# Reading single mutations in a nanobody against RsfS

The target is the bacterial ribosomal silencing factor RsfS, and the binder is a nanobody.

Target sequence: MDYFADQVPNRGIEELEQLAIDVARHLDELKADRIVVLRVREMIHISSFFILASGRSSRQVRMMGDSAERFLKPMHLPRLGFHGRDDARWFCLDHGEIVLHLFEQEAREYYDLENLWARAPRVEIEFRSSTISSEPEDAA

Starting nanobody: QVQLQESGGGLVQPGGSLRLSCAASGTTFSDMAVGWYRQAPGKERELVASIIVGRITLYAESVEGRFTISRDNVKNTLYLQMNSLKPEDTAMYYCRDLGRNSWGQGTQVTVSS

Here is the predicted structure of the unmutated complex.
């Protein structure tokens, strides 16, 4: 459960979703790949959103996680724990209602976790940097 | 380094129950992620259930409501309670410490009349 539940504002799902989107956009600014936000509240009793992203190296994954934690600190969503920072093949940051899963590119397939959350609804997010070169919709 | 040893597999009739155990030695289970995988004949190994960050349980859709993952940090043991077993659950079941990327040797579960 949340370590600071009594001190944290009681946020609705829409406010938590916006926080998750803001974190995802922050990760995009850090050049993370394959950023996905999943609404997991209906599947997982004690968390509302997972944020998945990939980095090109263990160093980038560590930097992404450290930066995300600094981003979330002033938002009053305290970190309950973190795991895997040193190796950074799978760096997991537990902020209670939002959990980040940051992978080195190859590790994401290796852990085979997609089956467990494949049914979770995806939050649609428009990224400024990630929509420009791989989709025919790029007007510029 | 963690060494993992599964037990509790066997032959059971449809609708029956089994409890799998995975004892860890050498060091303690990771808090990042631990889980159970299975591999049925002719199929890819698949994740069945996991505990991540020490508190969040996740299940494959095919076992939701029938299987329960748990851990005992004092005994350094991971469990999978399997209820309402079906022939489709027949597989070799593997314990994995995902945080340490370590696998057990597996225990066979066979559901047959």
């Amino acid at each position: 459960m949340d370590y600071f539940a009594d001190q944290v504002p009681n946020r609705g799902i829409e406010e938590l979703e916006q926080l998750a989107i803001d974190v995802a956009r922050h990760l995009d600014e850090l050049k993370a790949d394959r950023i996905v936000v999943l609404r997991v509240r209906e599947m997982i009793h004690i968390s509302s959103f997972f944020i998945l992203a990939s980095g090109r190296s263990s160093r980038q994954v560590r930097m992404m996680g450290d930066s995300a934690e600094r981003f979330l600190k002033p938002m009053h969503l305290p970190r309950l724990g973190f795991h895997g920072r040193d190796d950074a093949r799978w760096f997991c940051l537990d902020h209670g209602e939002i959990v980040l899963h940051l992978f080195e590119q190859e590790a994401r397939e290796y852990y085979d976790l997609e089956n467990l959350w494949a049914r979770a609804p995806r939050v649609e997010i428009e990224f400024r940097s990630s929509t420009i070169s791989s989709e025919p919709e790029d007007a510029a | 380094q963690v060494q993992l040893q599964e037990s509790g597999g066997g032959l059971v009739q449809p609708g029956g129950s089994l409890r799998l155990s995975c004892a860890a030695s050498g060091t303690t289970f990771s808090d990042m992620a631990v889980g159970w995988y299975r591999q049925a004949p002719g199929k890819e190994r698949e994740l069945v259930a996991s505990i991540i960050v020490g508190r969040i349980t996740l299940y494959a859709e095919s076992v939701e409501g029938r299987f329960t993952i748990s851990r005992d940090n004092v005994k350094n043991t991971l469990y999978l309670q399997m209820n309402s077993l079906k022939p489709e659950d027949t597989a070799m079941y593997y314990c994995r410490d995902l945080g340490r990327n370590s696998w057990g040797q597996g225990t066979q579960v066979t559901v047959s009349s």

Both the structures and the binding outcomes described here are computed, and nothing has been measured. Residues are numbered sequentially along each chain, not by an antibody scheme. "The reference" is the best design so far, beginning with the starting nanobody.

## 1. M32->L in CDR1

With M32->L in place, the binder is predicted to outperform the reference. In the binder's CDR1, M32 packs against the target's H83 and W90, and L32 keeps both contacts. Elsewhere, the binder's E64 gains a salt bridge with target R119, and its R96 hydrogen-bonds to and packs on target Y110. Leucine is as greasy as methionine but less flexible, which may suit this spot. L32 joins the reference.

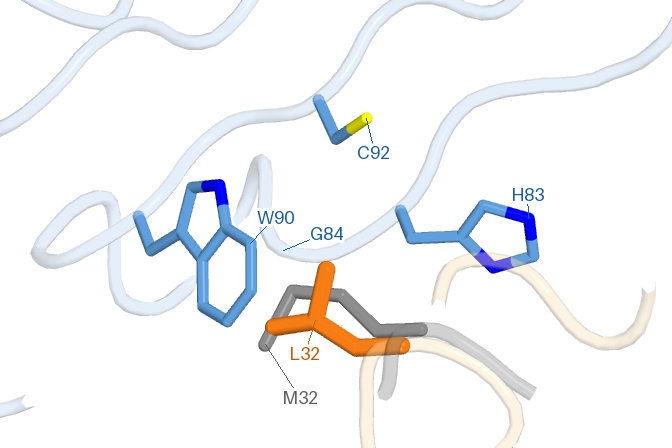
M32->L beside target residues H83, G84, W90 and C92, with the old side chain gray, the new one orange and the target blue. The close-ups each come from a single predicted structure, whose polar contacts are dashed; only those that persist from model to model count as bonds in the text.

## 2. G99->Y in CDR3

Scoring G99->Y suggests poorer binding to the target. G99, in the binder's CDR3, has no lasting contact with the target. Y99 only grazes target D87, W90 and Y111. Meanwhile the side chain of binder Y37 loses its hydrogen bond to the backbone of target Y111, and binder L47 no longer packs on L113. Some contacts appear elsewhere, including a salt bridge from E61 to R119. The bulky ring probably costs more than its weak contacts return. G99 stays.

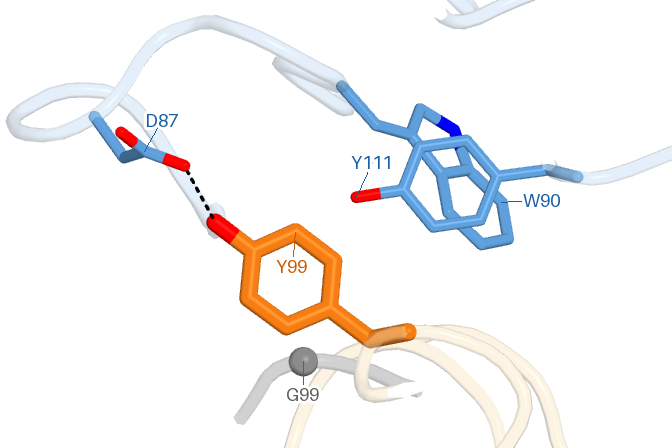
G99->Y beside target residues D87, W90 and Y111.

## 3. A33->L in CDR1

In the A33->L variant, the binder's predicted hold on the target is far weaker. A33 is a small CDR1 residue packed on target W90. The model cannot place L33 reliably, so its contacts are unknown. A likely reason is size: leucine is much larger than alanine, and there may be little spare room beside W90. The reference keeps A33.

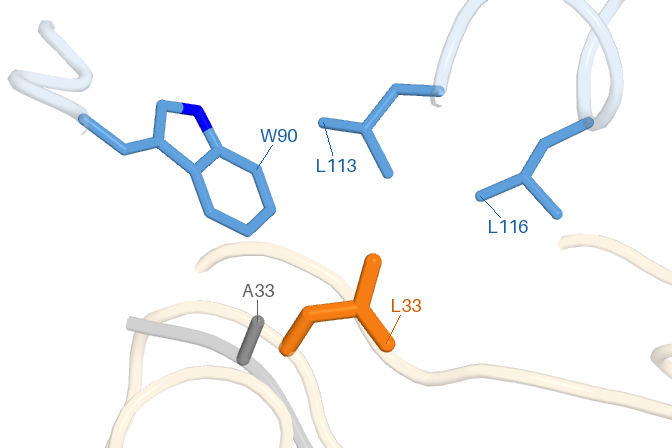
A33->L beside target residues W90, L113 and L116.

## 4. L98->F in CDR3

Substitution L98->F, predicted standing against the reference: it outperforms it. In the binder's CDR3, L98 packs on target W90 and Y111. F98 holds both and adds L113, while binder D31 also comes to pack on target H83. A larger, aromatic side chain offers more surface to this greasy, partly aromatic patch, which plausibly explains the gain. F98 is carried forward alongside L32.

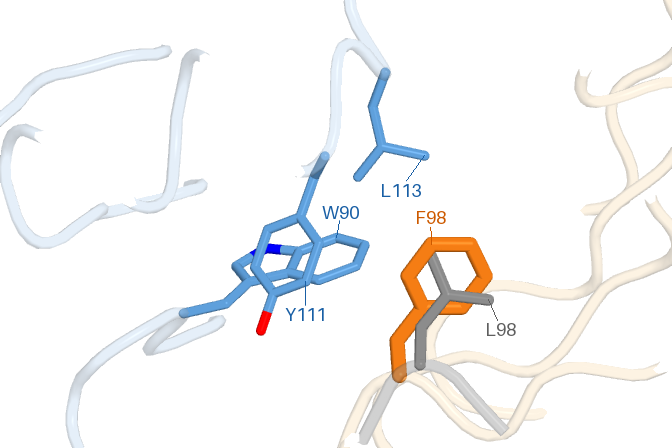
L98->F beside target residues W90, Y111 and L113.

## 5. L32->V in CDR1

With L32->V in place, the binder is predicted to underperform the reference by a wide margin. L32 packs on target H83 and W90, and V32 touches the same two residues. The listed contacts therefore do not explain so large a drop. Valine is shorter than leucine, so it may fill the space less well, but that is only a guess. L32 remains.

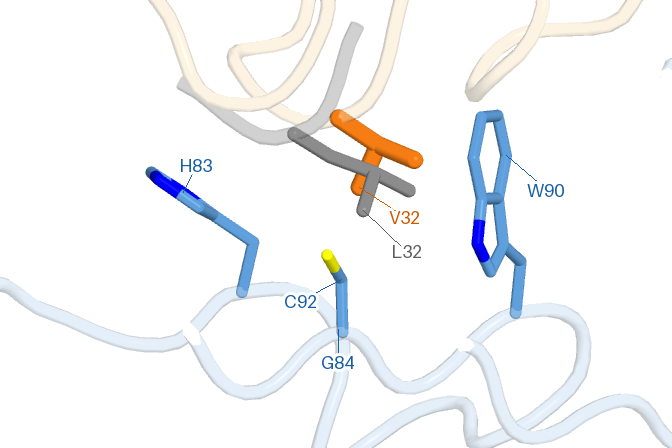
L32->V beside target residues H83, G84, W90 and C92.

## 6. F98->I in CDR3

Scoring F98->I suggests poorer binding to the target. F98 packs on target W90, Y111 and L113, whereas I98 keeps only Y111. Nearby, binder R96 loses its hydrogen bond to Y110 and its packing on Y111. Isoleucine is greasy but smaller and not aromatic, so it probably covers less of this patch. The reference keeps F98.

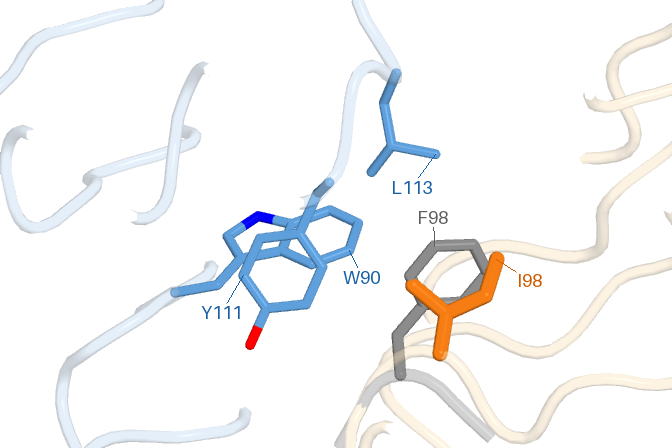
F98->I beside target residues W90, Y111 and L113.

## 7. D31->Q in CDR1

In the D31->Q variant, the binder's predicted hold on the target is about the same. D31 sits in CDR1 and packs on target H83, and Q31 does likewise. Glutamine has no charge but is still polar and long enough to reach, so the negative charge does not seem essential here. With no clear advantage, the mutation is not adopted, and D31 stays.

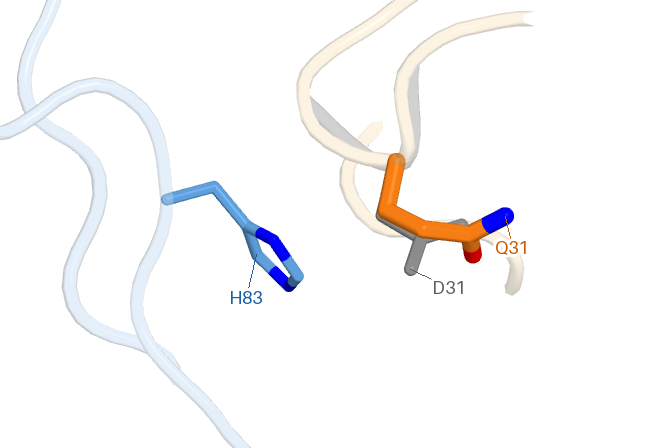
D31->Q beside target residue H83.

## 8. R55->N in CDR2

Substitution R55->N, predicted standing against the reference: it underperforms it by far. R55, in the binder's CDR2, is a hub. It forms a salt bridge with target D94, its side chain hydrogen-bonds to the backbones of I46 and G96, and it packs on I46 and L80. N55 has no dependable modelled position. Asparagine is shorter and uncharged, so it cannot replace the salt bridge, a likely source of the loss. R55 is retained.

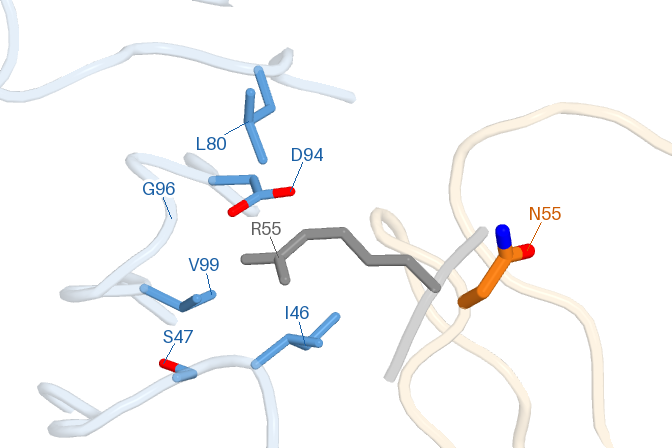
R55->N beside target residues I46, S47, L80, D94, G96 and V99.

## 9. D31->S in CDR1

With D31->S in place, the binder is predicted to underperform the reference badly. D31 packs on target H83, while S31 hydrogen-bonds to that same histidine. Away from the mutation, binder R55 loses its hydrogen bond to the backbone of target I46. Lost charge alone is a poor explanation, since uncharged Q31 held level. Serine's smaller size may matter more. D31 stays.

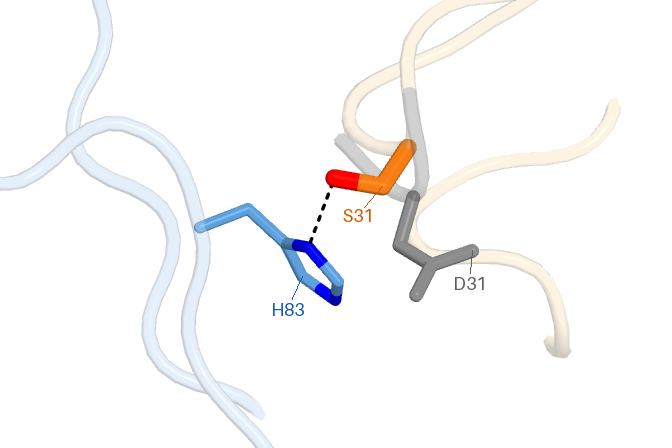
D31->S beside target residue H83.

## 10. I56->V in CDR2

Scoring I56->V suggests far poorer binding to the target. I56 is a CDR2 residue packed on target I44 and F50. V56 cannot be positioned confidently, so its new contacts are unclear. The two side chains are similarly greasy and valine is just slightly smaller, so a modest loss of filling is the simplest guess, though it hardly accounts for the size of the drop. I56 stays.

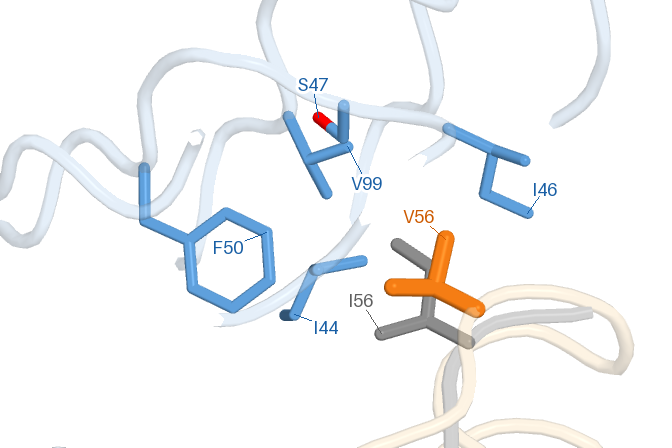
I56->V beside target residues I44, I46, S47, F50 and V99.

## 11. L32->Y in CDR1

In the L32->Y variant, the binder's predicted hold on the target is weaker. L32 packs on target H83 and W90. Y32 keeps both, adds G84, and hydrogen-bonds through its side chain to the backbone of W90. Binder I56 also packs on target I46. More contacts thus accompany a worse prediction, and the contact list does not say why. Tyrosine's extra bulk and polarity may be unwelcome. L32 remains.

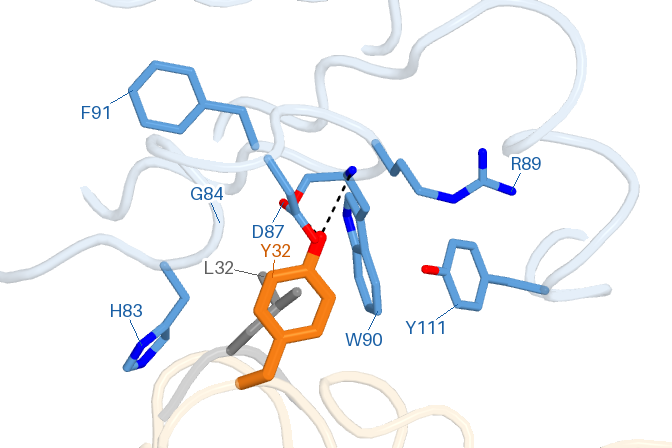
L32->Y beside target residues H83, G84, D87, R89, W90, F91 and Y111.

## 12. V53->G in CDR2

Substitution V53->G, predicted standing against the reference: it outperforms it. V53, in the binder's CDR2, packs on target H83, C92 and D94, but G53 makes only a faint contact with H83. In exchange, binder D31 now hydrogen-bonds to H83 through both its backbone and its side chain, and binder I56 packs on V99. Removing valine's bulk may let the neighboring contacts settle better. The reference now carries L32, F98 and G53.

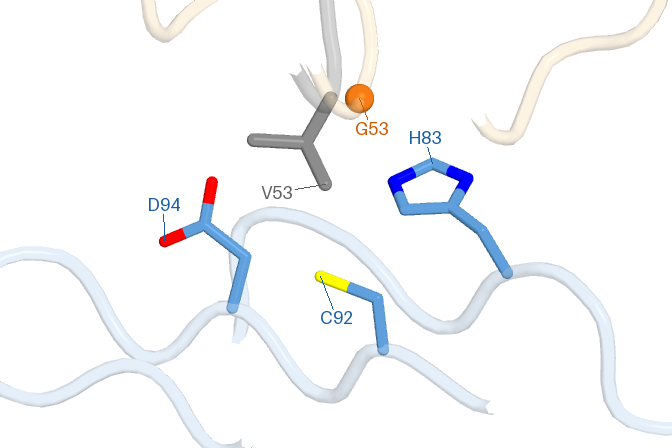
V53->G beside target residues H83, C92 and D94.

## 13. L58->F in CDR2

With L58->F in place, the binder is predicted to underperform the reference heavily. L58, at the far end of CDR2, packs on target I44, F50, L116 and W117, a thoroughly greasy setting. F58 has no trustworthy placement in the model. Phenylalanine is greasy too, so polarity is not the issue. Its larger ring may simply not fit where leucine does. L58 is kept.

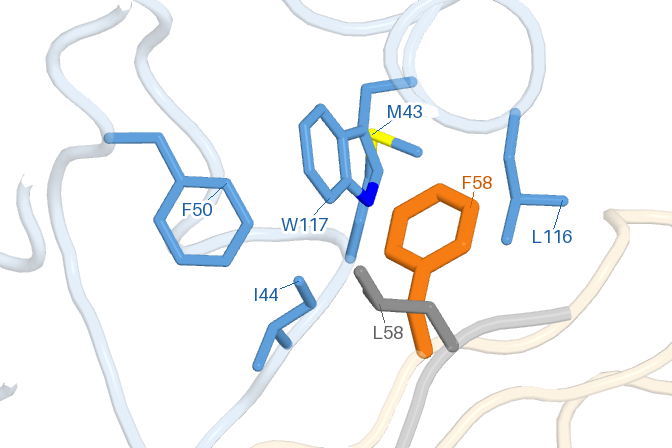
L58->F beside target residues M43, I44, F50, L116 and W117.

## 14. G99->Y in CDR3

Scoring G99->Y suggests far poorer binding to the target, now that the mutation is tested beside F98 and G53. G99 again has no stable target contact, and Y99 packs only on D87. The binder's D31 loses its backbone hydrogen bond to H83, L47 loses its own to N115, and I52 leaves W90, although I52 gains W117. As before, tyrosine's bulk seems to disturb more than it adds. G99 stays.

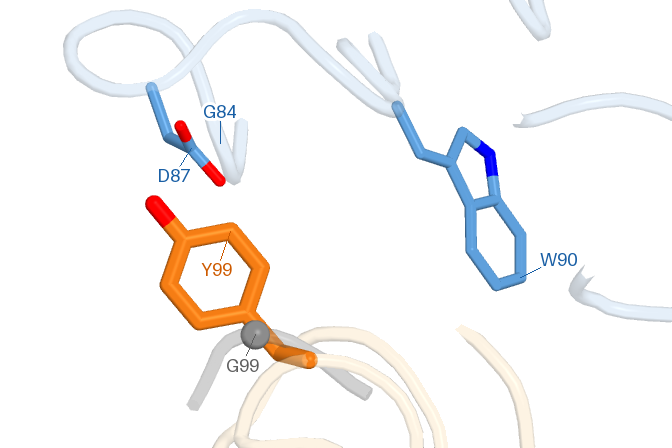
G99->Y beside target residues G84, D87 and W90.

## 15. L32->M in CDR1

In the L32->M variant, the binder's predicted hold on the target is far weaker. This restores the starting residue in the improved background. L32 packs on target H83 and W90, while M32 cannot be placed with confidence. Methionine's greater flexibility may make it a less settled partner, in keeping with the first design. L32 remains in the reference.

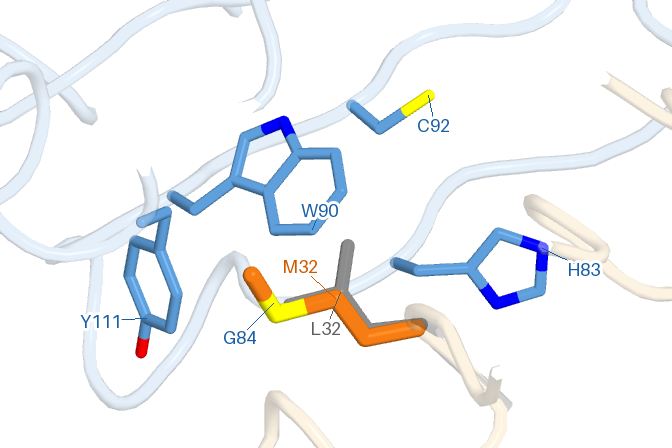
L32->M beside target residues H83, G84, W90, C92 and Y111.

## 16. L32->Y in CDR1

Substitution L32->Y, predicted standing against the reference: it underperforms it by a long way. Y32 packs on target H83, G84 and W90, one residue more than L32. However, binder D31 loses its side-chain hydrogen bond to H83, and binder L47 loses both its packing on L113 and its backbone hydrogen bond to N115. The larger, more polar side chain may upset its surroundings. L32 stays.

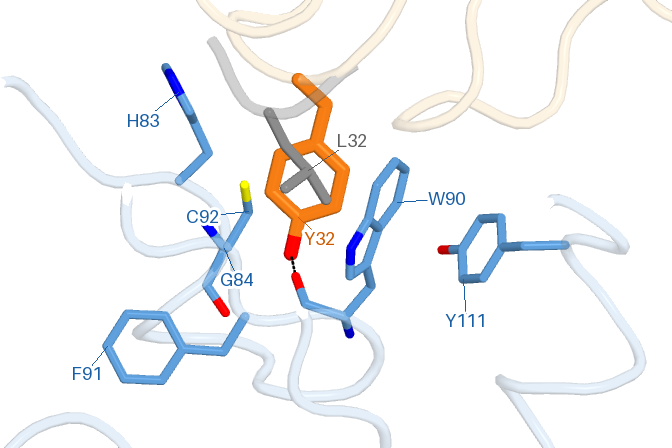
L32->Y beside target residues H83, G84, W90, F91, C92 and Y111.

## 17. A33->L in CDR1

With A33->L in place, the binder is predicted to underperform the reference by a wide margin. This time L33 is placed, and it packs on target W90 just as A33 does. Yet binder Y37 loses its hydrogen bond to the backbone of Y111, and L47 loses L113 and its backbone hydrogen bond to N115. New packing by I56 on D94 and N101 on Y110 does not compensate. Leucine's size again looks like the likely problem. A33 stays.

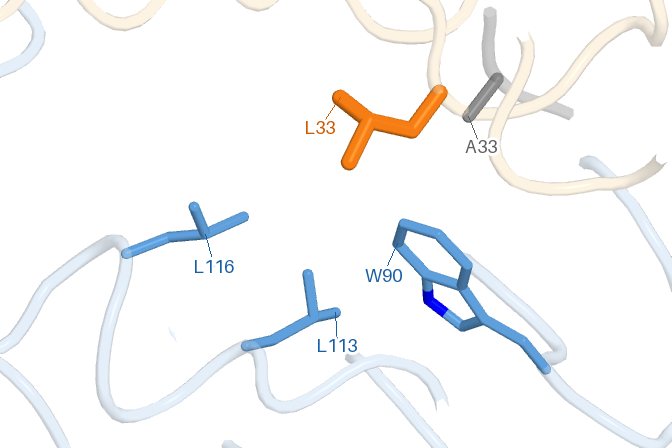
A33->L beside target residues W90, L113 and L116.

## The final design

The best design overall is the one from design 12, carrying M32->L, L98->F and V53->G. It is predicted to bind far better than the starting nanobody.

Final nanobody: QVQLQESGGGLVQPGGSLRLSCAASGTTFSDLAVGWYRQAPGKERELVASIIGGRITLYAESVEGRFTISRDNVKNTLYLQMNSLKPEDTAMYYCRDFGRNSWGQGTQVTVSS

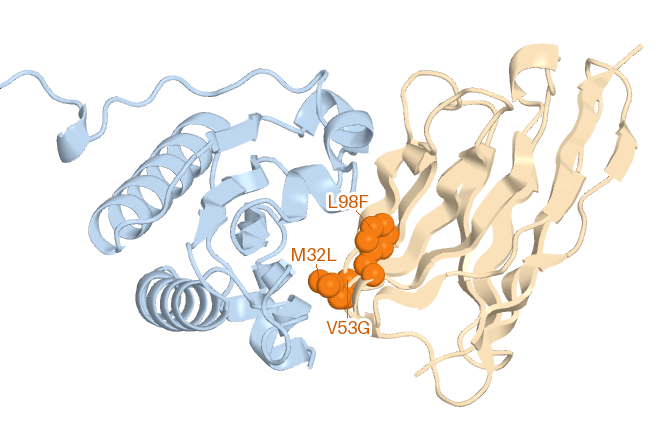
The whole final complex, with the target pale blue, the binder pale orange and the changed side chains as orange spheres.

## What this target wants from a binder

The predictions favor a greasy center with polar anchors around it. At position 32, facing target H83 and W90, leucine is preferred over methionine, valine and tyrosine. At 33, beside W90, small alanine is favored over leucine. At 98, phenylalanine does better than leucine or isoleucine against W90 and Y111.

In CDR2, I56 and L58 cover a greasy patch around I44 and F50, and neither the smaller valine at 56 nor the larger phenylalanine at 58 is tolerated. R55 should stay: its salt bridge with D94 and its backbone hydrogen bonds are not replaced by asparagine. Glycine is favored at 53, even though it touches less.

At 31, near H83, aspartate and glutamine score alike and serine does much worse, but both swaps were tried only before G53 arrived. At 99, glycine is better left alone than replaced by tyrosine.

Above all, avoid adding bulk just to gain contacts. Extra contacts helped at 98 but not at 32 or 99, so a longer contact list is no guarantee of better predicted binding.